The target is a copper-binding protein from an Acidobacteriota bacterium, possibly a single domain of it.

Target sequence: MGPPGYPPPVMNQPYPATGIVVLINRQEGWIEINHDEIKGLMPAMQMEFWVKDKALLDNAKAGDRVDFTIIETPKGEYLTELRRATSNSPSP

Starting nanobody, numbered sequentially along the chain: QVQLQESGGGLVQAGGSLRLSCAASGGSDNFRNMAWFRQAPGKAREFAAGISTFYGITDYEDSVKGRFTISRDNAKNTMYLQMNSLKPEDTAVYYCAASKRYFGLLIDEEEKYRYWGKGTQVTVSS

Folding the sequences together gives this model.
């Protein structure tokens, strides 16, 4: 049973996601993201995610657009990859 | 910022009932886990009941099972605790707690809840 209009999550399957970082707490190891729809899992919303590796938080900050990966497990939902999104605009 | 506000506390005779409400306002409505904790005078705060909002998984402290029922109205972003067959030992300040992150196996761990209300007093007289 999952959010209305979404199938139950598939355990241990990675779900790619995108969004804008709202807040990071490196000491406690979590990140709050205003994320776009995560296909097959949940609609666009603002959520906190625990990270598997606190080092993932070192290269992101509030306001960054990010690509990330979530894995659903019996113990919980964990963010396992996090990258700043590459710019599509030309850069000097 | 997200704010949690409890209501529905009060004085009730043993054997009576109360319904607590916890309303969330001021931002995100996407809590994955919510819970009620309670603290009796001079004691540590303890878990009473918890709910996973998307999956509907509930858990209860043994002393309240069968008497308390936790529920959530996702459209109103409000959690409820129906407390029946109240006993004097249920007297406590009841706190609403919430998390935007899902944790199914650790629903009763206080440190996993990032958002807390100020509490509402429940007093059960004999």
């Amino acid at each position: 049973m999952g959010p209305p209009g979404y199938p139950p999550p598939v355990m241990n399957q990675p779900y790619p996601a995108t969004g804008i970082v709202v807040l990071i707490n490196r000491q406690e190891g979590w990140i709050e993201i205003n994320h776009d729809e995560i296909k097959g899992l949940m609609p666009a919303m603002q959520m906190e995610f625990w990270v598997k590796d606190k080092a993932l938080l070192d290269n992101a900050k509030a306001g960054d657009r990010v690509d990330f990966t979530i894995i659903e497990t019996p113990k919980g939902e964990y963010l396992t990859e996090l990258r700043r999104a590459t710019s599509n605009s030309p850069s000097p | 910022q997200v704010q949690l506000q409890e209501s529905g506390g009060g004085l009730v005779q043993a054997g009576g009932s109360l319904r607590l409400s916890c309303a969330a306002s001021g931002g995100s409505d996407n809590f994955r886990n919510m819970a009620w904790f309670r603290q009796a005078p001079g004691k540590a705060r303890e878990f009473a009941a918890g709910i996973s909002t998307f999956y509907g998984i509930t858990d209860y402290e043994d002393s309240v099972k069968g008497r308390f029922t936790i529920s959530r109205d996702n459209a109103k972003n409000t959690m409820y605790l129906q407390m029946n067959s109240l006993k004097p030992e249920d007297t406590a300040v009841y706190y609403c707690a919430a998390s935007k992150r899902y944790f199914g196996l650790l629903i009763d761990e206080e440190e996993k809840y990032r958002y807390w209300g100020k509490g509402t007093q429940v007093t059960v007289s004999s």

All structures and binding effects described here are computed predictions, and none has been measured.

## Mutant 1: Asn30Phe + Arg101Ser

These mutations fall in CDR1 and CDR3 of the starting nanobody, which has no reliable pose from which to read contacts. The mutant scores above it and becomes the parent. Ser101 hydrogen-bonds to the target's Trp50 and Glu48 backbone, while Phe30 finds no consistent partner. A small polar residue may fit this strand better than arginine, though neither mutation is tested alone.

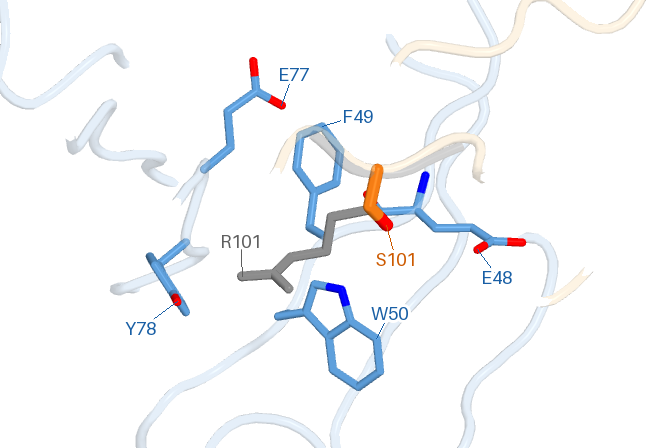
Arg101Ser near target Glu48 and Trp50, with the old side chain gray, the new one orange and target residues blue. Here and below, any dashes link polar atoms that lie close in one sampled model; some don't hold up in repeat predictions, and the text doesn't count them.

## Mutant 2: Lys112Trp

Lys112, in CDR3, rests against the target's Trp50. Tryptophan here is expected to hurt, and the parent is kept. No dependable pose emerges, perhaps because a rigid indole cannot fit where a flexible lysine does.

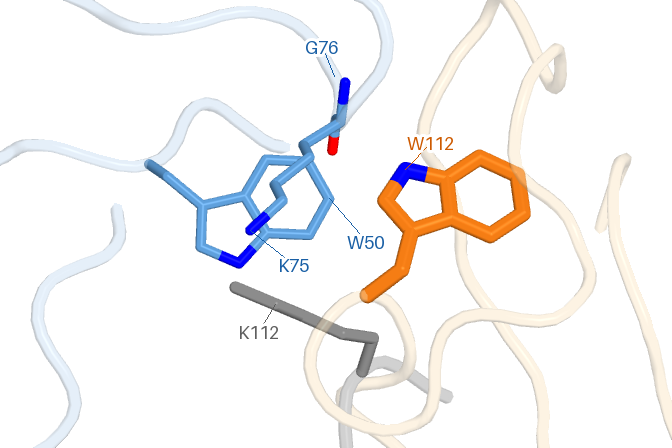
Lys112Trp with target Trp50, Lys75 and Gly76.

## Mutant 3: Lys100Ser + Leu105Val

In CDR3, Lys100 forms a salt bridge with target Glu32 and lies against Glu48; Leu105 contacts target Pro74 and Lys75, with a backbone hydrogen bond to Pro74. The pair brings a large predicted loss and is dropped. The model cannot place the mutant reliably, possibly because both shorter side chains give up packing surface.

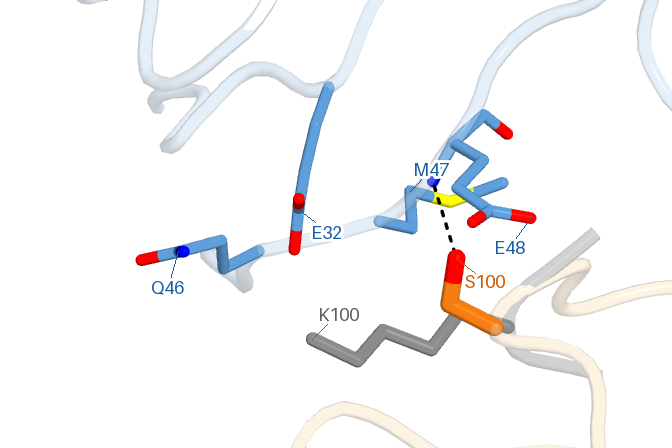
Lys100Ser with target Glu32, Met47 and Glu48.

## Mutant 4: Arg32Lys + Phe54His

Arg32, in CDR1, touches target Met47 and pairs with Glu77, while Phe54, in CDR2, covers target Gly2, Pro3 and Met45. By the model, this mutant is much less likely to bind, so the parent stands. Its pose is unsettled. Lysine keeps the charge without arginine's broad hydrogen-bonding group, and histidine is polar for such a nonpolar patch; either could be responsible.

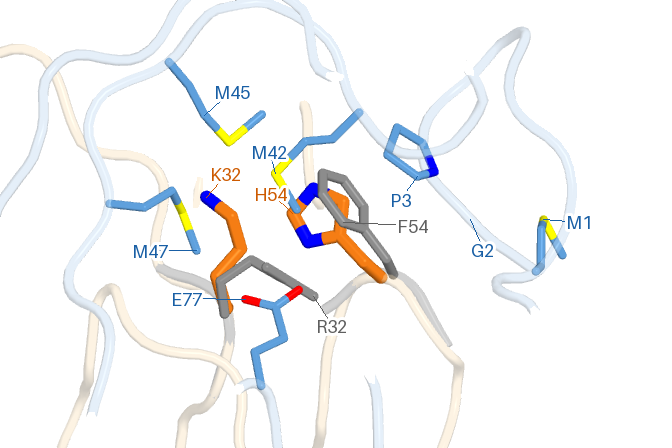
Arg32Lys + Phe54His laid onto the parent's pose, near target Pro3, Met45, Met47 and Glu77.

## Mutant 5: Phe103Asp

Phe103, in CDR3, only grazes target Lys75 and Gly76. The aspartate mutant scores below the parent and is set aside. It has no reliable pose, despite the nearby lysine's complementary charge. Such faint original contacts do not explain the loss.

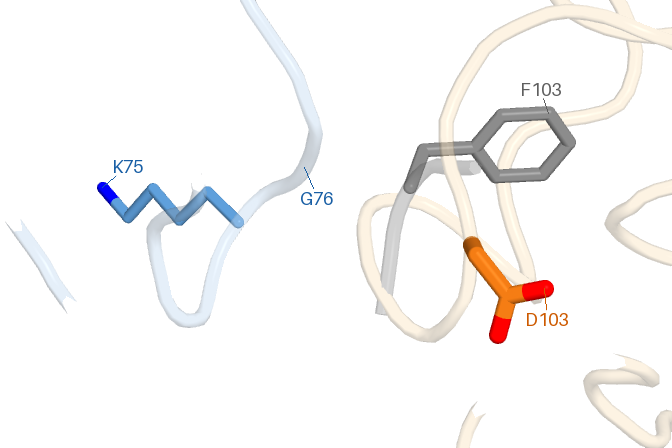
Phe103Asp laid onto the parent's pose, beside target Lys75 and Gly76.

## Mutant 6: Lys100Tyr

Here the CDR3 lysine that pairs with target Glu32 and touches Glu48 is replaced alone. The result is a large predicted gain, and the mutant becomes the parent. Tyr100 lies against target Met45, Met47 and Glu48, and its backbone hydrogen-bonds to Glu48. Aromatic rings pair well with methionine, which probably outweighs the lost salt bridge.

Elsewhere, binder Phe30 reaches target Pro3 and Pro43, and Arg32 gains a salt bridge to target Glu72. The binder's Arg32, Phe54 and Ser101 lose their contacts with target Met47, Met45 and Trp50, respectively.

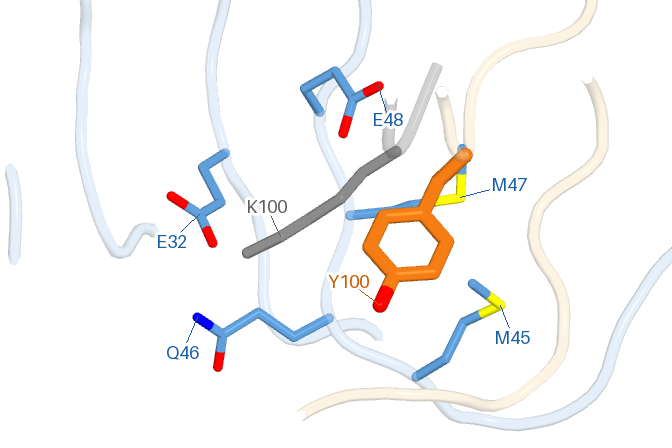
Lys100Tyr with target Glu32, Met45, Met47 and Glu48.

## Mutant 7: Arg32His + Arg114Ile

Arg32 now bridges target Glu72 and Glu77, while Arg114, in CDR3, pairs with target Glu32 and touches Trp30 and Glu48. Replacing both is expected to hurt greatly, and the parent remains. His32 makes no lasting contact; Ile114 sits against target Trp30, Glu48 and Trp50 but cannot form a salt bridge. Binder Phe30 also leaves target Pro43 and Met45. Removing positive charges from an acidic surface is the likely cause.

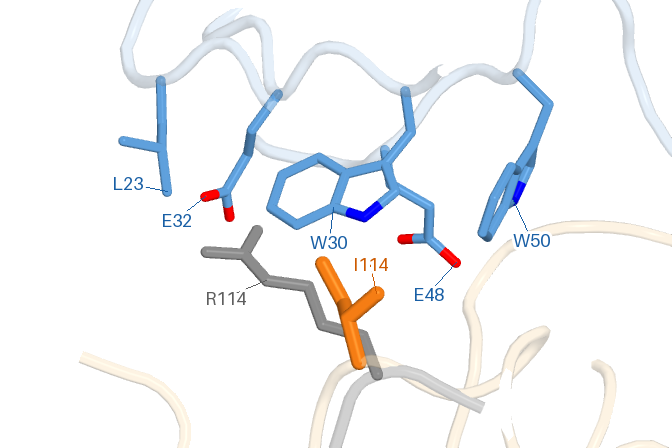
Arg114Ile with target Trp30, Glu32, Glu48 and Trp50.

## Mutant 8: Phe54His + Leu105Phe

Phe54 lies along target Gly2, Pro3 and Pro4, and Leu105 holds target Pro74 and Lys75. The mutant scores far below the parent and is not kept. His54 moves to target Pro9 and a backbone hydrogen bond with Met1, while Phe105 retains only Lys75. Contacts appear elsewhere, but binder Phe30 again loses target Pro43 and Met45, suggesting that the new contacts poorly replace the old.

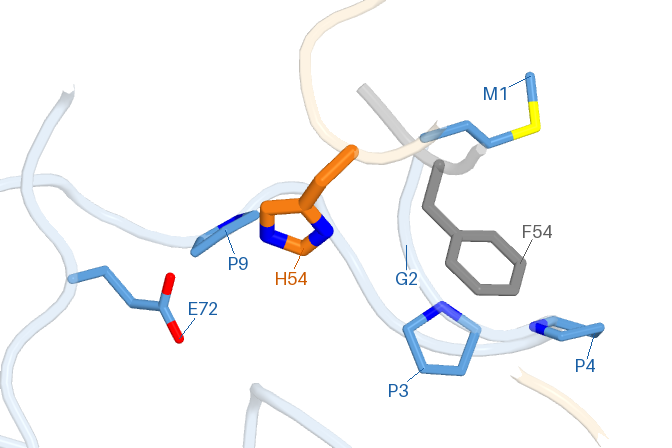
Phe54His with target Met1, Gly2, Pro3, Pro4 and Pro9.

## Mutant 9: Arg32Asn + Leu105Trp

This mutant alters the arginine bridging target Glu72 and Glu77 and the leucine beside target Pro74 and Lys75. A large predicted loss follows, leaving the parent unchanged. No convincing pose is found. Asparagine lacks arginine's charge and reach, and tryptophan may crowd the target loop.

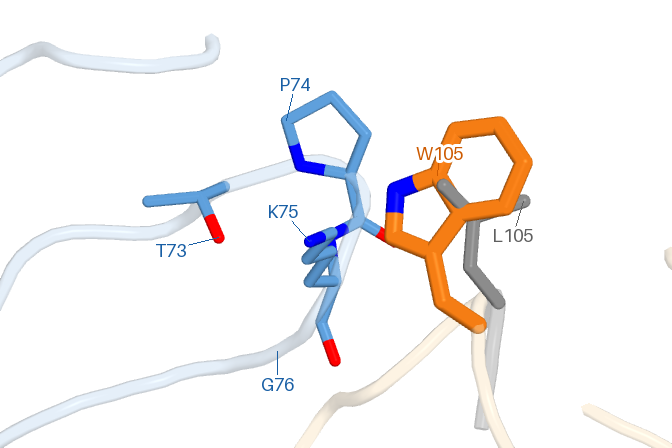
Leu105Trp laid onto the parent's pose, beside target Pro74 and Lys75.

## Mutant 10: Gly104Arg + Ile107Phe

In CDR3, Gly104 just brushes target Pro74, and Ile107 has no consistent partner. The mutant is more likely to bind, by the model, and both mutations pass into the new parent. Arg104 lies against target Met11 and Pro74 and forms a backbone hydrogen bond with Pro74, while Phe107 makes no stable contact. Binder Phe30 gains target Tyr6 and Met42, although Ser99 and Tyr100 lose hydrogen bonds to target Glu48. Arginine's long chain plausibly fills unused space, but its contribution is not isolated.

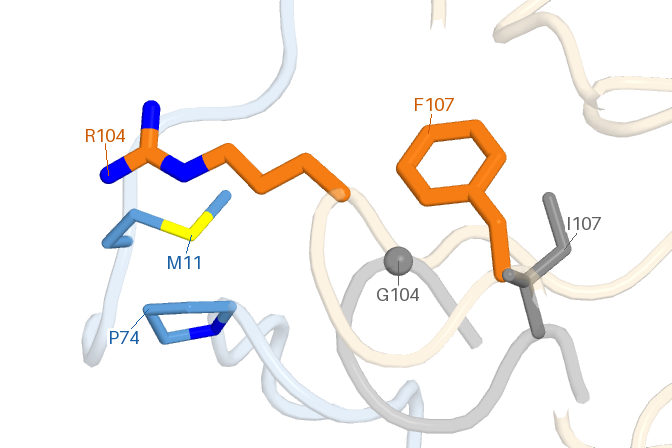
Gly104Arg + Ile107Phe with target Met11 and Pro74.

## Mutant 11: Ser28Val

Ser28, in CDR1, touches target Met45. Valine is expected to hurt substantially and is not adopted. The pose shifts, Val28 holds no steady contact, and binder Tyr102 loses its backbone hydrogen bond with target Glu77. The branched side chain may disturb the shape of CDR1.

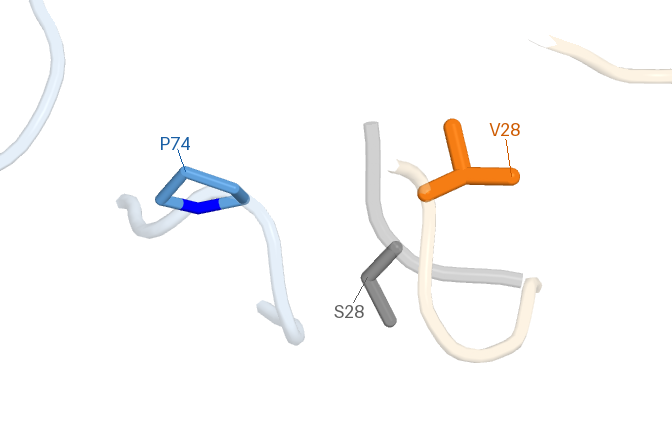
Ser28Val near target Pro74, with the parent laid onto the new pose.

## Mutant 12: Leu105Lys

Leu105 still sits against target Pro74 and Lys75, its backbone bonded to Pro74. With lysine, the model finds binding much less likely, and the parent stays. The mutant cannot be placed with confidence; a positive charge beside target Lys75 is probably a poor substitute for leucine's nonpolar fit.

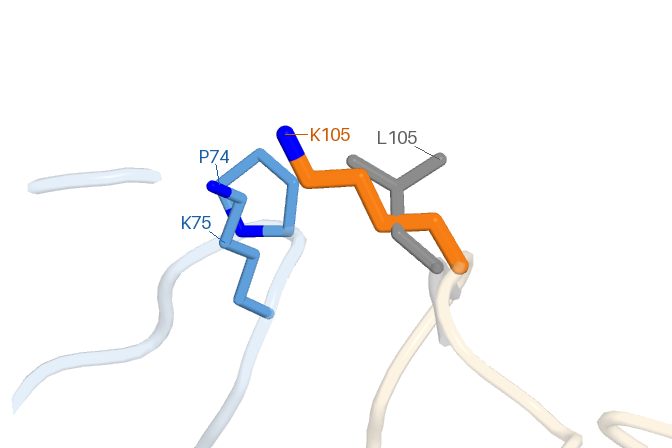
Leu105Lys laid onto the parent's pose, beside target Pro74 and Lys75.

## Mutant 13: Phe54Tyr + Leu105Val

Phe54 now touches target Pro3, and Leu105 target Pro74 and Lys75. This pair scores below the parent and is discarded. Val105 preserves leucine's contacts, but Tyr54 moves to target Gly2, Pro8 and Pro9, and binder Phe30 loses target Tyr6, Met42 and Met45. That weakened nonpolar cluster may account for the loss.

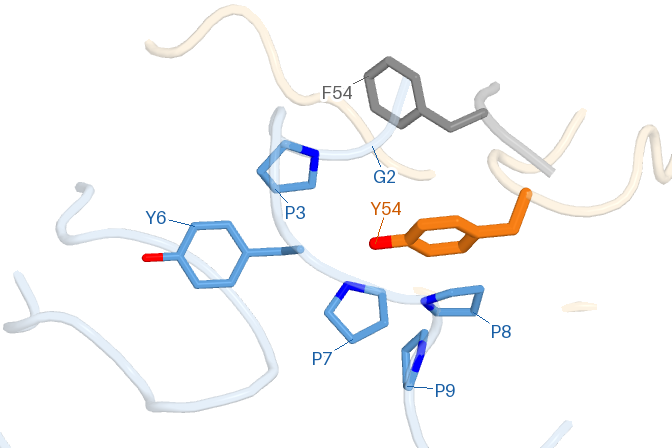
Phe54Tyr near target Gly2, Pro3, Pro8 and Pro9, with the parent laid onto the new pose.

## Mutant 14: Leu105Val + Glu111Tyr

Leu105, against target Pro74 and Lys75, changes together with Glu111, a CDR3 residue that skims target Trp50. The predicted loss is large, and the parent is retained. No reliable pose results. Since valine keeps its contacts in the previous mutant, the bulky Tyr111 may contribute, but the effects cannot be separated.

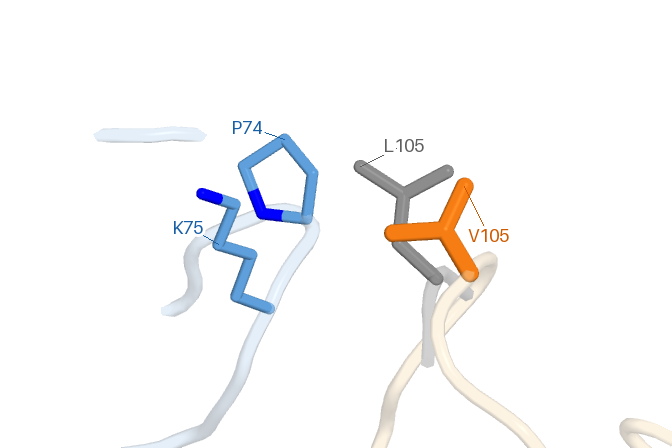
Leu105Val laid onto the parent's pose, beside target Pro74 and Lys75.

## Mutant 15: Tyr100His + Tyr102Phe

Tyr100 covers target Met45 and Met47; Tyr102, also in CDR3, contacts target Pro9 and Met11 and shares a backbone hydrogen bond with Glu77. The mutations are expected to hurt and are not carried forward. Both new rings keep their packing partners, and His100 adds a hydrogen bond to target Glu48, but the Glu77 bond disappears. Binder Arg104 also loses target Met11, so the smaller rings may support their neighbors less well.

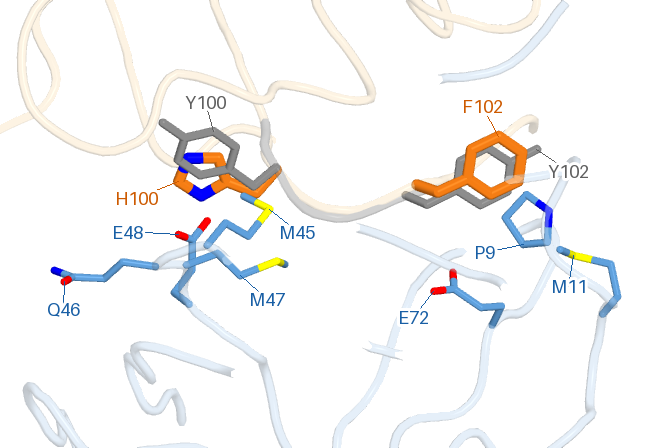
Tyr100His + Tyr102Phe with target Pro9, Met11, Met45, Met47 and Glu48.

## Mutant 16: Phe30Ile + Phe54Tyr

Phe30 nestles among target Pro3, Tyr6, Met42, Pro43 and Met45, and Phe54 also touches Pro3. The mutant scores far below the parent and is rejected. It lacks a dependable pose. Isoleucine probably cannot span the patch as a ring does, though Tyr54 may share the blame.

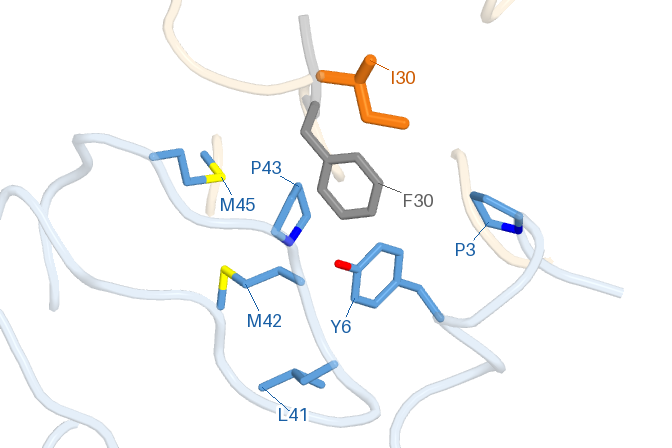
Phe30Ile laid onto the parent's pose, among target Pro3, Tyr6, Met42, Pro43 and Met45.

## What the predictions favor

The best design is mutant 10, carrying Asn30Phe + Lys100Tyr + Arg101Ser + Gly104Arg + Ile107Phe. It has a confidently modelled interface and is predicted to be far more likely to bind than the starting nanobody.

Final sequence: QVQLQESGGGLVQAGGSLRLSCAASGGSDFFRNMAWFRQAPGKAREFAAGISTFYGITDYEDSVKGRFTISRDNAKNTMYLQMNSLKPEDTAVYYCAASYSYFRLLFDEEEKYRYWGKGTQVTVSS

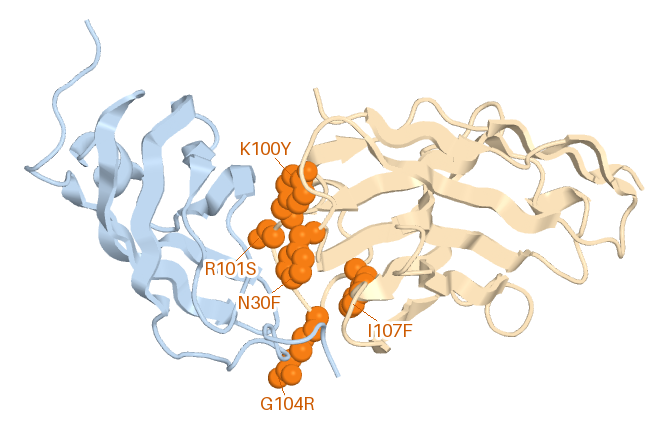
The final complex, with the target pale blue, the binder pale orange and side chains that differ from the start as orange spheres.

The predictions favor aromatic rings against this target's prolines and methionines. The clearest case is binder Tyr100 on target Met45 and Met47, accompanied by Phe30 in the Pro3–Met42–Pro43 patch and Phe54, Tyr55 and Tyr102 along the target's N-terminal segment. Binder Arg32 supplies positive charge to target Glu72 and Glu77, and Arg114 lies against target Trp30 and Glu48. Binder Arg104 and Leu105 hold target Pro74 through packing and backbone hydrogen bonds, with leucine favored over every replacement tried.

Single mutations argue against valine at binder position 28, aspartate at 103, lysine at 105 and tryptophan at 112. Replacing Arg32 or Phe54 also looks best avoided, although that evidence comes only from paired mutations.